User: One histidine stands out on the face I want to bind: it sits on a strand, polar and aromatic, with greasy side chains around it. The target is the phage tail terminator protein from Turicibacter sanguinis, and the binder is a 63-residue minibinder.
Target sequence: MILLSDIRELLKEDVQCTQWHLNKMTTQKEHSITLYNLPQEQIKVPLGGIGCSTYAKKKISILIHWGKVSDEAERKAQEIVTTLMNWNGKTLGNQRVAMCHVTGPIYVGIDDEGIIEYVVKTTIYYQR
Starting binder sequence: MRKEVLALIKFFQERGIPADQAINIMFGLYNDYINNYKGKSLEDRQYAREFTQQFIDEVEALQ

The two are predicted to dock like this:
């Protein structure tokens, strides 16, 4: 099983950010990255039941709440996409990552404080 | 892309390869491609990921 905190720690190896949040964000702070759980799907191809499957998936959304400079926000969001795309073969919470499918970066807009937001979604496939 | 994905699924079915094993083989093929991608573009690597994702989606839908 993969936890949001496991994902945060692996992201930190390549993504510089001092403010990381799990399932919750303060809307007024620049330069924050928040990880959210998305609805998880059951694995439909078990050999001896769902608990016996040789792979699993974790679906998350990543909010990049970066700043007021458009190019900086976009570059940070793209940095996260590129990092995730290179995660095959990495260890995540004692599990091996087989593949990350990544959607984004998706421009969300500007919050009430003028802070630019991007979203990246990923399905992390991992093996026991 | 879907036509090629379905053809590959049929290839595994014809050889009696179980769905879970077929998906793990696909992860192996994907990782071999990515790790040995000398000269392959970002576009080629993204195509491989989308192909693999669609393969998984179609195999899971058949169960």
């Amino acid at each position: 099983m993969i936890l949001l905190s496991d994902i945060r720690e692996l992201l930190k190896e390549d993504v510089q950010c001092t403010q990381w949040h799990l399932n919750k964000m303060t809307t007024q702070k620049e330069h924050s990255i928040t990880l959210y759980n998305l609805p998880q799907e059951q694995i439909k191809v078990p050999l001896g039941g769902i608990g016996c499957s040789t792979y699993a998936k974790k679906k998350i959304s990543i909010l990049i709440h970066w700043g007021k400079v458009s190019d900086e926000a976009e570059r940070k969001a793209q940095e996260i996409v590129t990092t995730l795309m290179n995660w095959n073969g990495k260890t995540l919470g004692n599990q091996r990552v087989a593949m990350c499918h990544v959607t984004g970066p998706i421009y969300v807009g500007i919050d009430d404080e003028g802070i630019i937001e991007y979203v990246v979604k990923t399905t992390i496939y991992y093996q026991r | 892309m879907r036509k090629e994905v379905l053809a590959l699924i049929k290839f595994f079915q014809e050889r009696g390869i179980p769905a879970d094993q077929a998906i793990n083989i696909m992860f192996g093929l994907y990782n071999d491609y990515i790790n040995n991608y000398k000269g392959k573009s970002l576009e080629d690597r993204q195509y491989a990921r989308e192909f693999t994702q669609q393969f998984i989606d179609e195999v899971e839908a058949l169960q």
What does that face look like to a binder?

Reply: The histidine is target His101. Target Met99 lies on the same strand and target Tyr125 on another, so the centre is largely hydrophobic with a few polar handles. At the edges are target Asn88, target Lys57 and a loop containing target Leu47. The binder meets all this mainly with its second and third helices. Every structure here is modelled, and every effect comes from comparing a prediction model's interface scores; nothing has been measured.

User: Start with the third helix. In a hypothetical where the starting design acquires I56A, which direction would binding move?

Reply: Downward, most likely, and by a large margin in the prediction. Ile56 rests against target Tyr125. The model can't place Ala56 with confidence, so its new contacts can't be read. A likely reason is that alanine is too small to cover the tyrosine ring as isoleucine does. The starting design remains the best design so far.

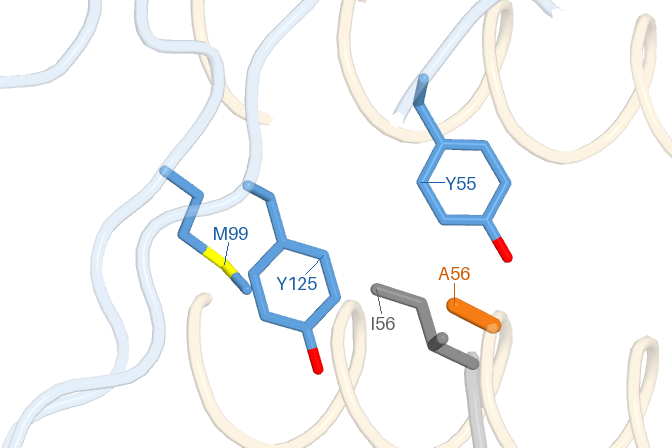
Close-up of I56A, with the old side chain gray, the new one orange and target residues Tyr55, Met99 and Tyr125 blue. These views use one predicted model apiece and draw its polar contacts as dashes; the description keeps to bonds found in a majority of the models.

User: The next round joins three edits, N31Q + R49F + E50D, one on helix 2 and two on helix 3. I'm tempted to drop the set from the panel. Would that mean missing a better binder?

Reply: No, drop it; predicted binding declines. Asn31 had hydrogen-bonded to target Asn88 and to the backbone of Ala98; Gln31 keeps the backbone bond but trades Asn88 for target Arg96. Phe49 gains contact with target Cys100 and Val102, yet gives up Arg49's hydrogen bond to the backbone of target Met85. Asp50 loses Glu50's hold on His101. The lost polar contacts may outweigh the added greasy surface, but the round can't say which edit is to blame. None is kept.

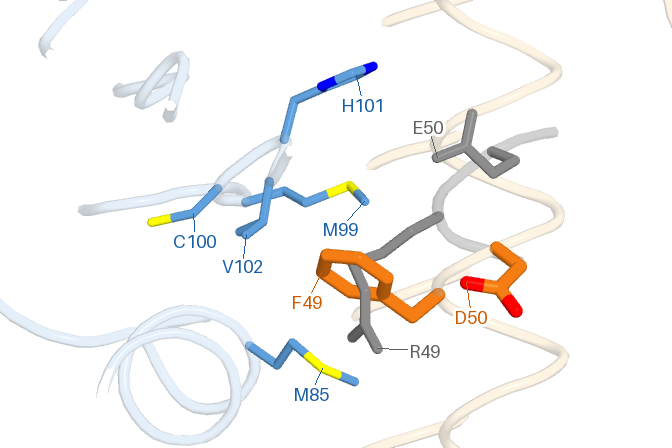
Close-up of R49F and E50D near target residues Met85, Met99, Cys100, His101 and Val102.

User: T52K puts a long, charged side chain in the middle of helix 3. Does it weaken binding?

Reply: Yes, it does, and severely, by the prediction. Thr52 sits against target Met99. Lys52 leaves the model without a pose it trusts, so no replacement contact can be described. The plausible problem is a bulky positive charge at a small side chain's place beside a hydrophobic methionine. Thr52 stays.

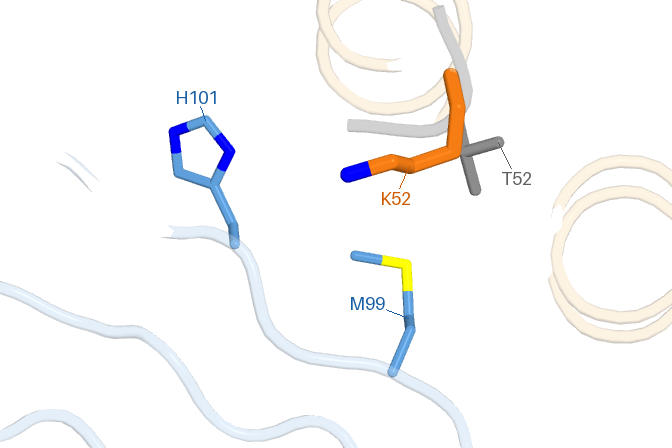
Close-up of T52K near target residues Met99 and His101.

User: Back on helix 2, I34W + N35H brings in two aromatic rings. Choose one label for the pair: beneficial, detrimental, or neutral.

Reply: Detrimental, as predicted. Ile34 only grazed target Asn88, and Trp34 finds no lasting contact at all. Asn35 had a hydrogen bond to that same Asn88, which His35 doesn't keep. Nearby, Asp20 and Asn24 lose their bonds to target Thr54, though Asn24 picks up the backbone of target Ser53. The new rings seem to add bulk without gaining target surface. The two edits came together, so neither can be blamed alone, and both are left out.

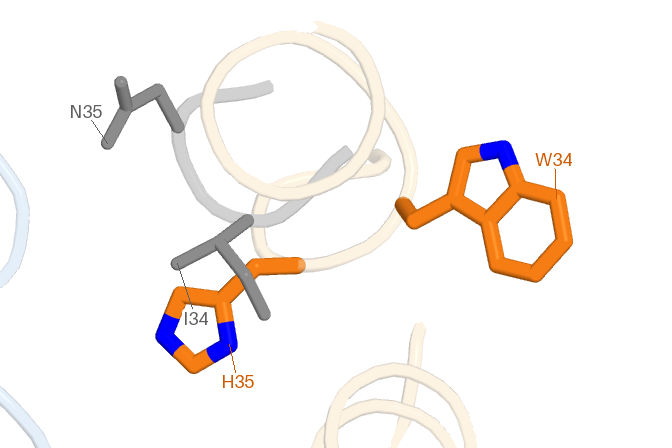
Close-up of I34W and N35H, the old binder laid onto the new pose, with no target residue close enough to be drawn.

User: Would swapping the best design so far for the L42S + E50R + Q53N variant, all on helix 3, improve our hit against the target?

Reply: No, a setback in the prediction. Glu50 hydrogen-bonds to His101 and lies against it; Arg50 hardly reaches it. Asn53 still bonds to target Tyr125 and touches His101, but the shorter side chain no longer covers the tyrosine. Position 42 has no lasting target contact before or after. Weaker coverage of His101 and Tyr125 is a reasonable suspect, though the edits aren't separated. All three are dropped.

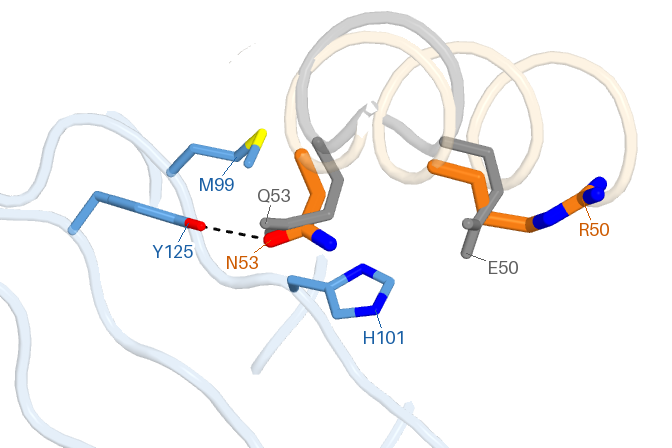
Close-up of Q53N and E50R near target residues Met99, His101 and Tyr125.

User: Now D20W + E50Y, an aromatic on each helix. In a hypothetical where the best design so far acquires both, which direction would binding move?

Reply: Downward, most likely. Asp20 touches target Leu47 and hydrogen-bonds to target Thr54; Trp20 moves to target Gly48 and Cys52 and loses that bond. Tyr50 still lies against His101 but without Glu50's hydrogen bond, although neighbouring Gln53 now makes one there. Contact persists on both sides, so a likely cost is the lost polar and charged character. Which edit matters more is unknown, and neither is kept.

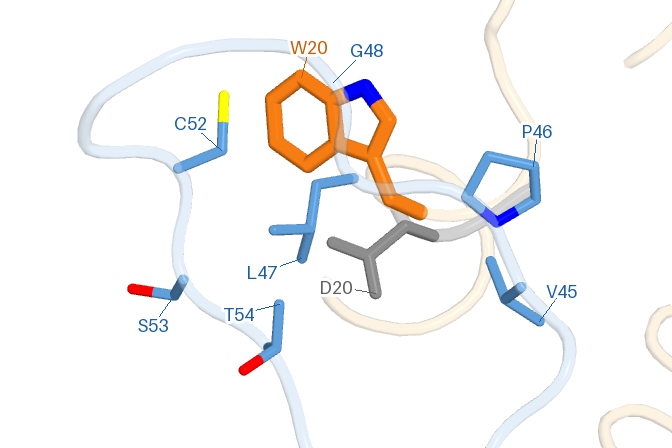
Close-up of D20W near target residues Val45, Pro46, Leu47, Gly48, Cys52, Ser53 and Thr54.

User: Position 50 keeps coming up in mixed rounds. E50K tests it alone. I'm tempted to drop it from the panel; would that mean missing a better binder?

Reply: No, drop it; binding is predicted to decline. With nothing else changed, this loss belongs to the edit. Glu50's hydrogen bond and contact with His101 both vanish, and Lys50 settles on nothing. Reversing the charge seems to suit this histidine poorly. Glu50 stays.

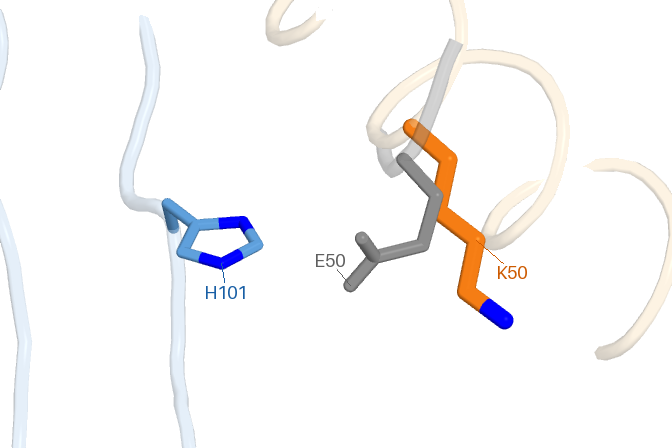
Close-up of E50K near target residue His101.

User: Arginine is also positive but has more ways to hydrogen-bond. Does E50R, by itself this time, weaken binding?

Reply: Yes, it does, according to the model. Arg50 finds no lasting partner, and Glu50's grip on His101 is gone. Gln53 now bonds to His101, while Ile23 and Ile56 gain contact with target Val45 and Tyr55, yet the prediction still falls. That fits the lysine result: a positive side chain appears to be a poor substitute here. Glu50 remains.

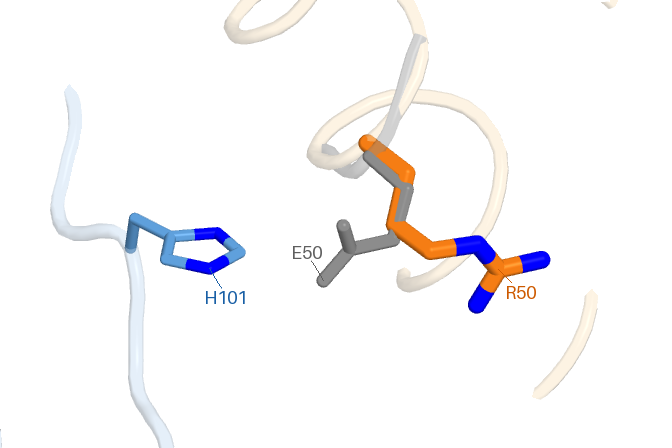
Close-up of E50R near target residue His101.

User: On helix 2, A19G + Y30F trims a methyl and a hydroxyl. Choose one label: beneficial, detrimental, or neutral.

Reply: Neutral, by prediction. Phe30 covers target Asn88 and Met99 just as Tyr30 did, which suggests the ring matters more than the hydroxyl. Ala19 only brushed target Val45, and Gly19 doesn't reach it. Asp20 and Asn35 lose hydrogen bonds to target Thr54 and Asn88, without a clear overall penalty. With no gain, neither edit is carried forward.

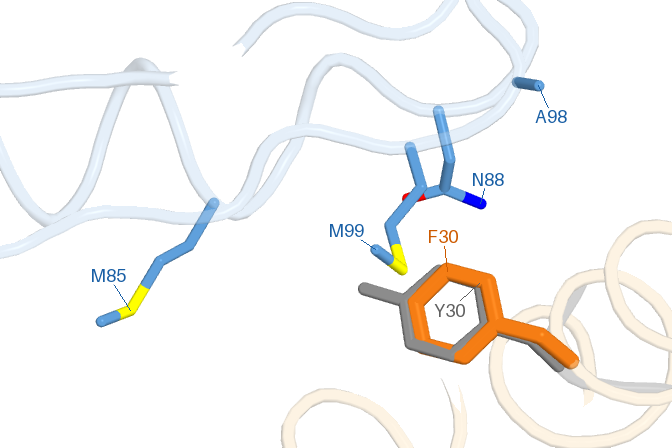
Close-up of Y30F near target residues Met85, Asn88, Ala98 and Met99.

User: Near the end of helix 3, would swapping the best design so far for the E60Y variant improve our hit against the target?

Reply: No, a setback, and a large predicted one. Glu60 forms a salt bridge with target Lys57 and a hydrogen bond to target Tyr55, despite having the like charge of target Glu41 close by. Tyr60 has no confidently modelled position. Tyrosine can't supply the negative charge that pairs with the lysine, which probably explains much of the loss. Glu60 stays.

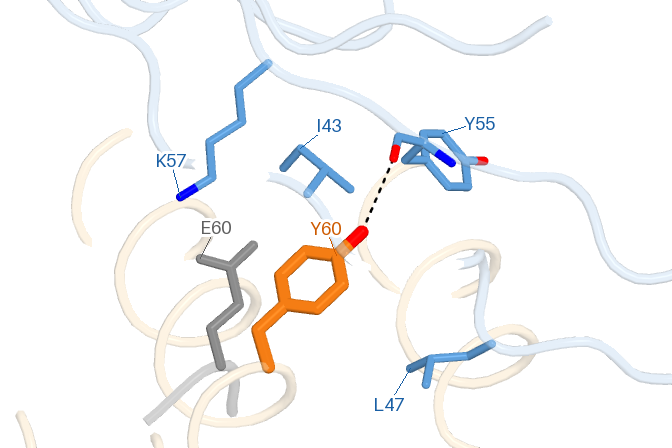
Close-up of E60Y near target residues Ile43, Leu47, Tyr55 and Lys57.

User: Next is N24M + L42F + R49Q, one edit on helix 2 and two on helix 3. In a hypothetical where the best design so far acquires all three, which direction would binding move?

Reply: Upward, most likely. Asn24's hydrogen bonds to target Thr54 and Gln127 give way to Met24 lying against both, plus target Tyr55. Phe42 covers target Val81 and Met85, where Leu42 had no lasting contact. Gln49 keeps Arg49's contacts with target Met85 and Met99, adds His101, and swaps a hydrogen bond to the backbone of Met85 for one to the backbone of Cys100. Greater hydrophobic coverage is a fair explanation, but credit can't be divided among the edits. All three are carried forward in the new best design so far.

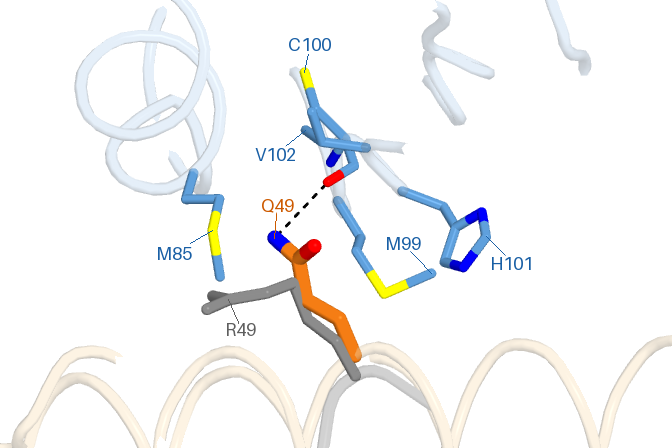
Close-up of R49Q near target residues Met85, Met99, Cys100, His101 and Val102.

User: From that new design, F27L swaps an aromatic for an aliphatic on helix 2. I'm tempted to drop it from the panel. Would that mean missing a better binder?

Reply: No, it is predicted to bind about the same. Phe27 spans target Tyr55, Ala98, Met99 and Tyr125; Leu27 keeps only Tyr55 and Ala98. Leucine is still hydrophobic, which may be enough to hold the prediction level despite the smaller footprint. Phe27 stays.

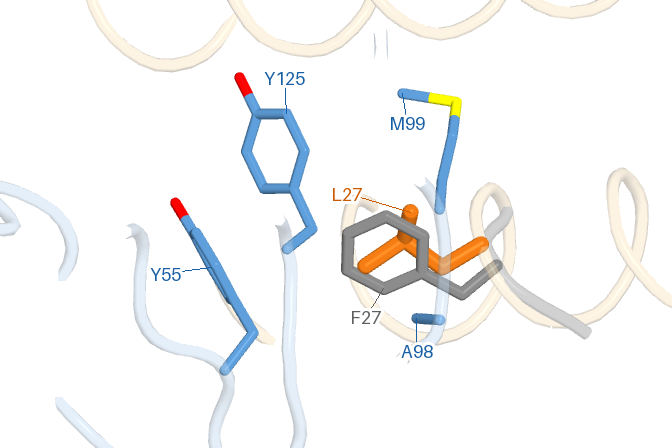
Close-up of F27L near target residues Tyr55, Ala98, Met99 and Tyr125.

User: N35Q lengthens a polar side chain on helix 2. Does it weaken binding?

Reply: No, predicted binding looks unaffected. Asn35's hydrogen bond to target Asn88 disappears, and Gln35 merely skims that residue. The bond therefore looks dispensable, as it did when it vanished in the A19G + Y30F round. Asn35 is retained.

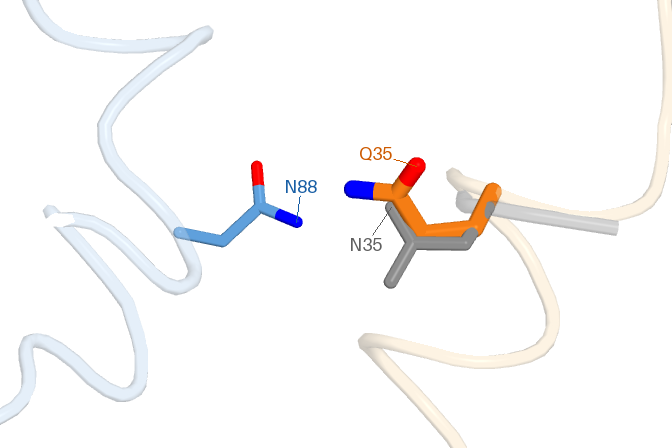
Close-up of N35Q near target residue Asn88.

User: Q46K adds a positive charge on helix 3. Choose one label: beneficial, detrimental, or neutral.

Reply: Beneficial, in the prediction, and the edit stands alone. Gln46 had only a glancing touch on target Met85. Lys46 lies firmly against it and hydrogen-bonds to the backbone of target Val102. A long side chain that is greasy along its length and polar at its tip plausibly suits both contacts. Asp20's contact with target Leu47 drops out, but the balance is still favorable. Lys46 joins the best design so far.

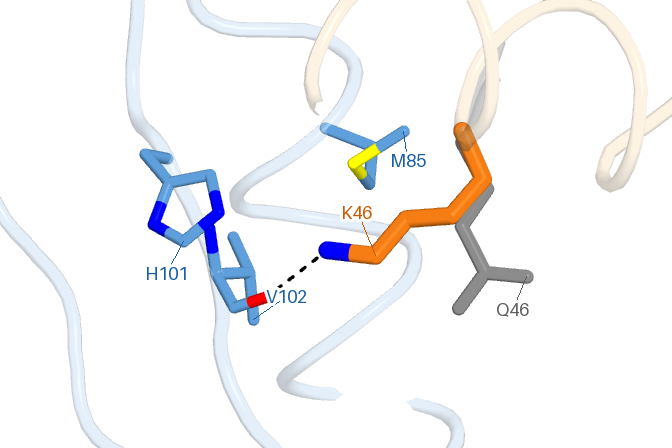
Close-up of Q46K near target residues Met85, His101 and Val102.

User: Would swapping the best design so far for the N36S variant, on helix 2, improve our hit against the target?

Reply: No, it's a lateral change, by prediction. Neither Asn36 nor Ser36 has a lasting contact with the target, which fits the flat result. Small shifts appear elsewhere: Asp20 gains target Pro46, while Ala19 loses Val45 and Gln49 loses Met85. Asn36 stays.

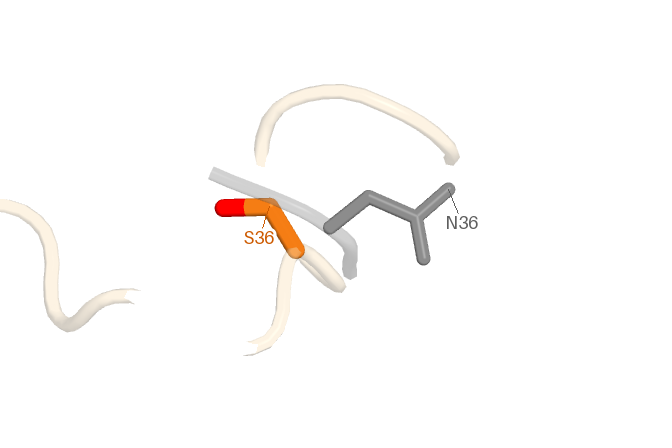
Close-up of N36S, with no target residue close enough to be drawn.

User: A22M + F55V changes one hydrophobic residue on each helix. In a hypothetical where the best design so far acquires both, which direction would binding move?

Reply: Probably nowhere; the prediction stays flat. Neither position holds the target before or after the edits, so little direct effect is expected. The one listed gain is Ile23 touching target Val45. Neither edit is adopted.

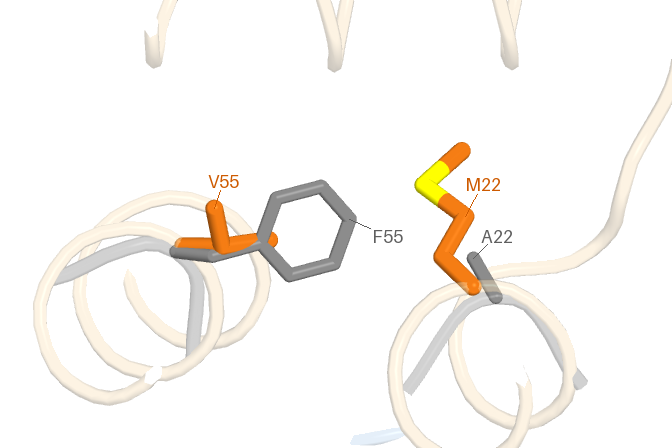
Close-up of A22M and F55V, with no target residue close enough to be drawn.

User: K38A + E50D pairs a loop edit with a shorter acid at position 50. I'm tempted to drop it from the panel. Would that mean missing a better binder?

Reply: Yes, keep it; it is predicted to bind better. Asp50 retains the hydrogen bond to His101, though not Glu50's broader contact. Position 38 has no lasting target contact either way. Asp20 now reaches target Pro46 and Leu47 and hydrogen-bonds to the backbone of target Gly48. Those gains may contribute, but the contacts don't show which edit brings them. Both edits are carried forward.

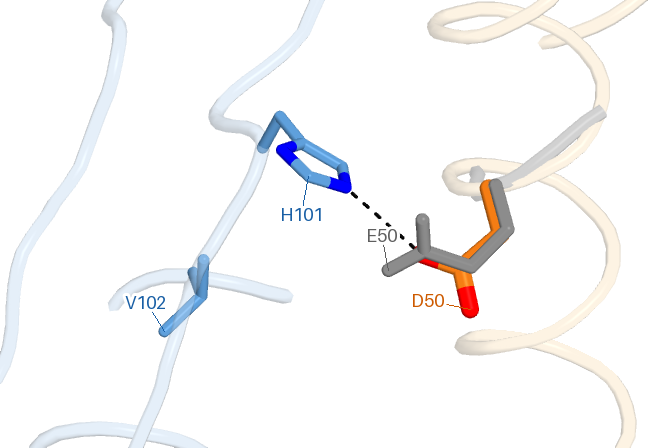
Close-up of E50D near target residues His101 and Val102.

User: So where does the design end up?

Reply: This last variant is the overall best, predicted to bind far better than the start. It carries N24M, K38A, L42F, Q46K, R49Q and E50D.
Final binder sequence: MRKEVLALIKFFQERGIPADQAIMIMFGLYNDYINNYAGKSFEDRKYAQDFTQQFIDEVEALQ

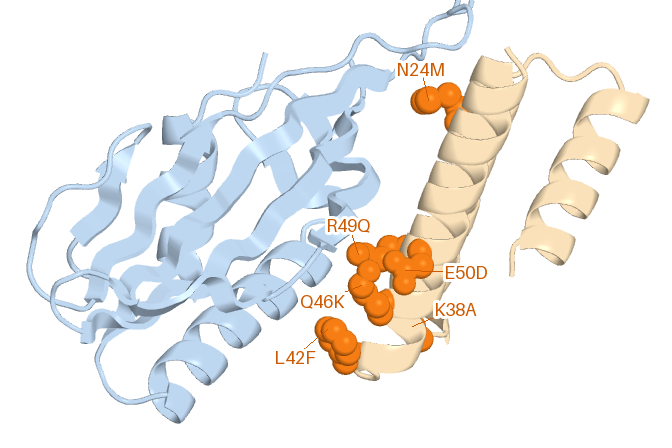
The whole final complex, target pale blue and binder pale orange, with the side chains that differ from the start shown as orange spheres.

User: What does this target want from a binder?

Reply: The predictions favor a hydrophobic core with well-placed polar contacts. On helix 3, keep Ile56 against target Tyr125 and a small residue such as Thr52 beside target Met99; alanine at 56 and lysine at 52 are both predicted to be very costly. On helix 2, position 27 needs a hydrophobic side chain, but leucine serves about as well as phenylalanine, and an aromatic at 30 works with or without its hydroxyl.

Position 50 favors an acid facing His101. Lysine and arginine each lose ground alone, while aspartate appears in one weaker and one stronger combination, so its own effect is unsettled. Position 60 favors glutamate, which can pair with target Lys57; tyrosine there is best avoided. Lysine at 46 has the clearest support among the gains, since it was tested alone.

Met24, Phe42 and Gln49 are favored as a set, with their separate shares unknown. The hydrogen bond from Asn35 seems optional, and edits at positions that never touch the target, such as 36, promise little. Avoid placing positive charge against His101 or Met99, and don't expect added aromatic bulk to help unless it finds target surface to cover.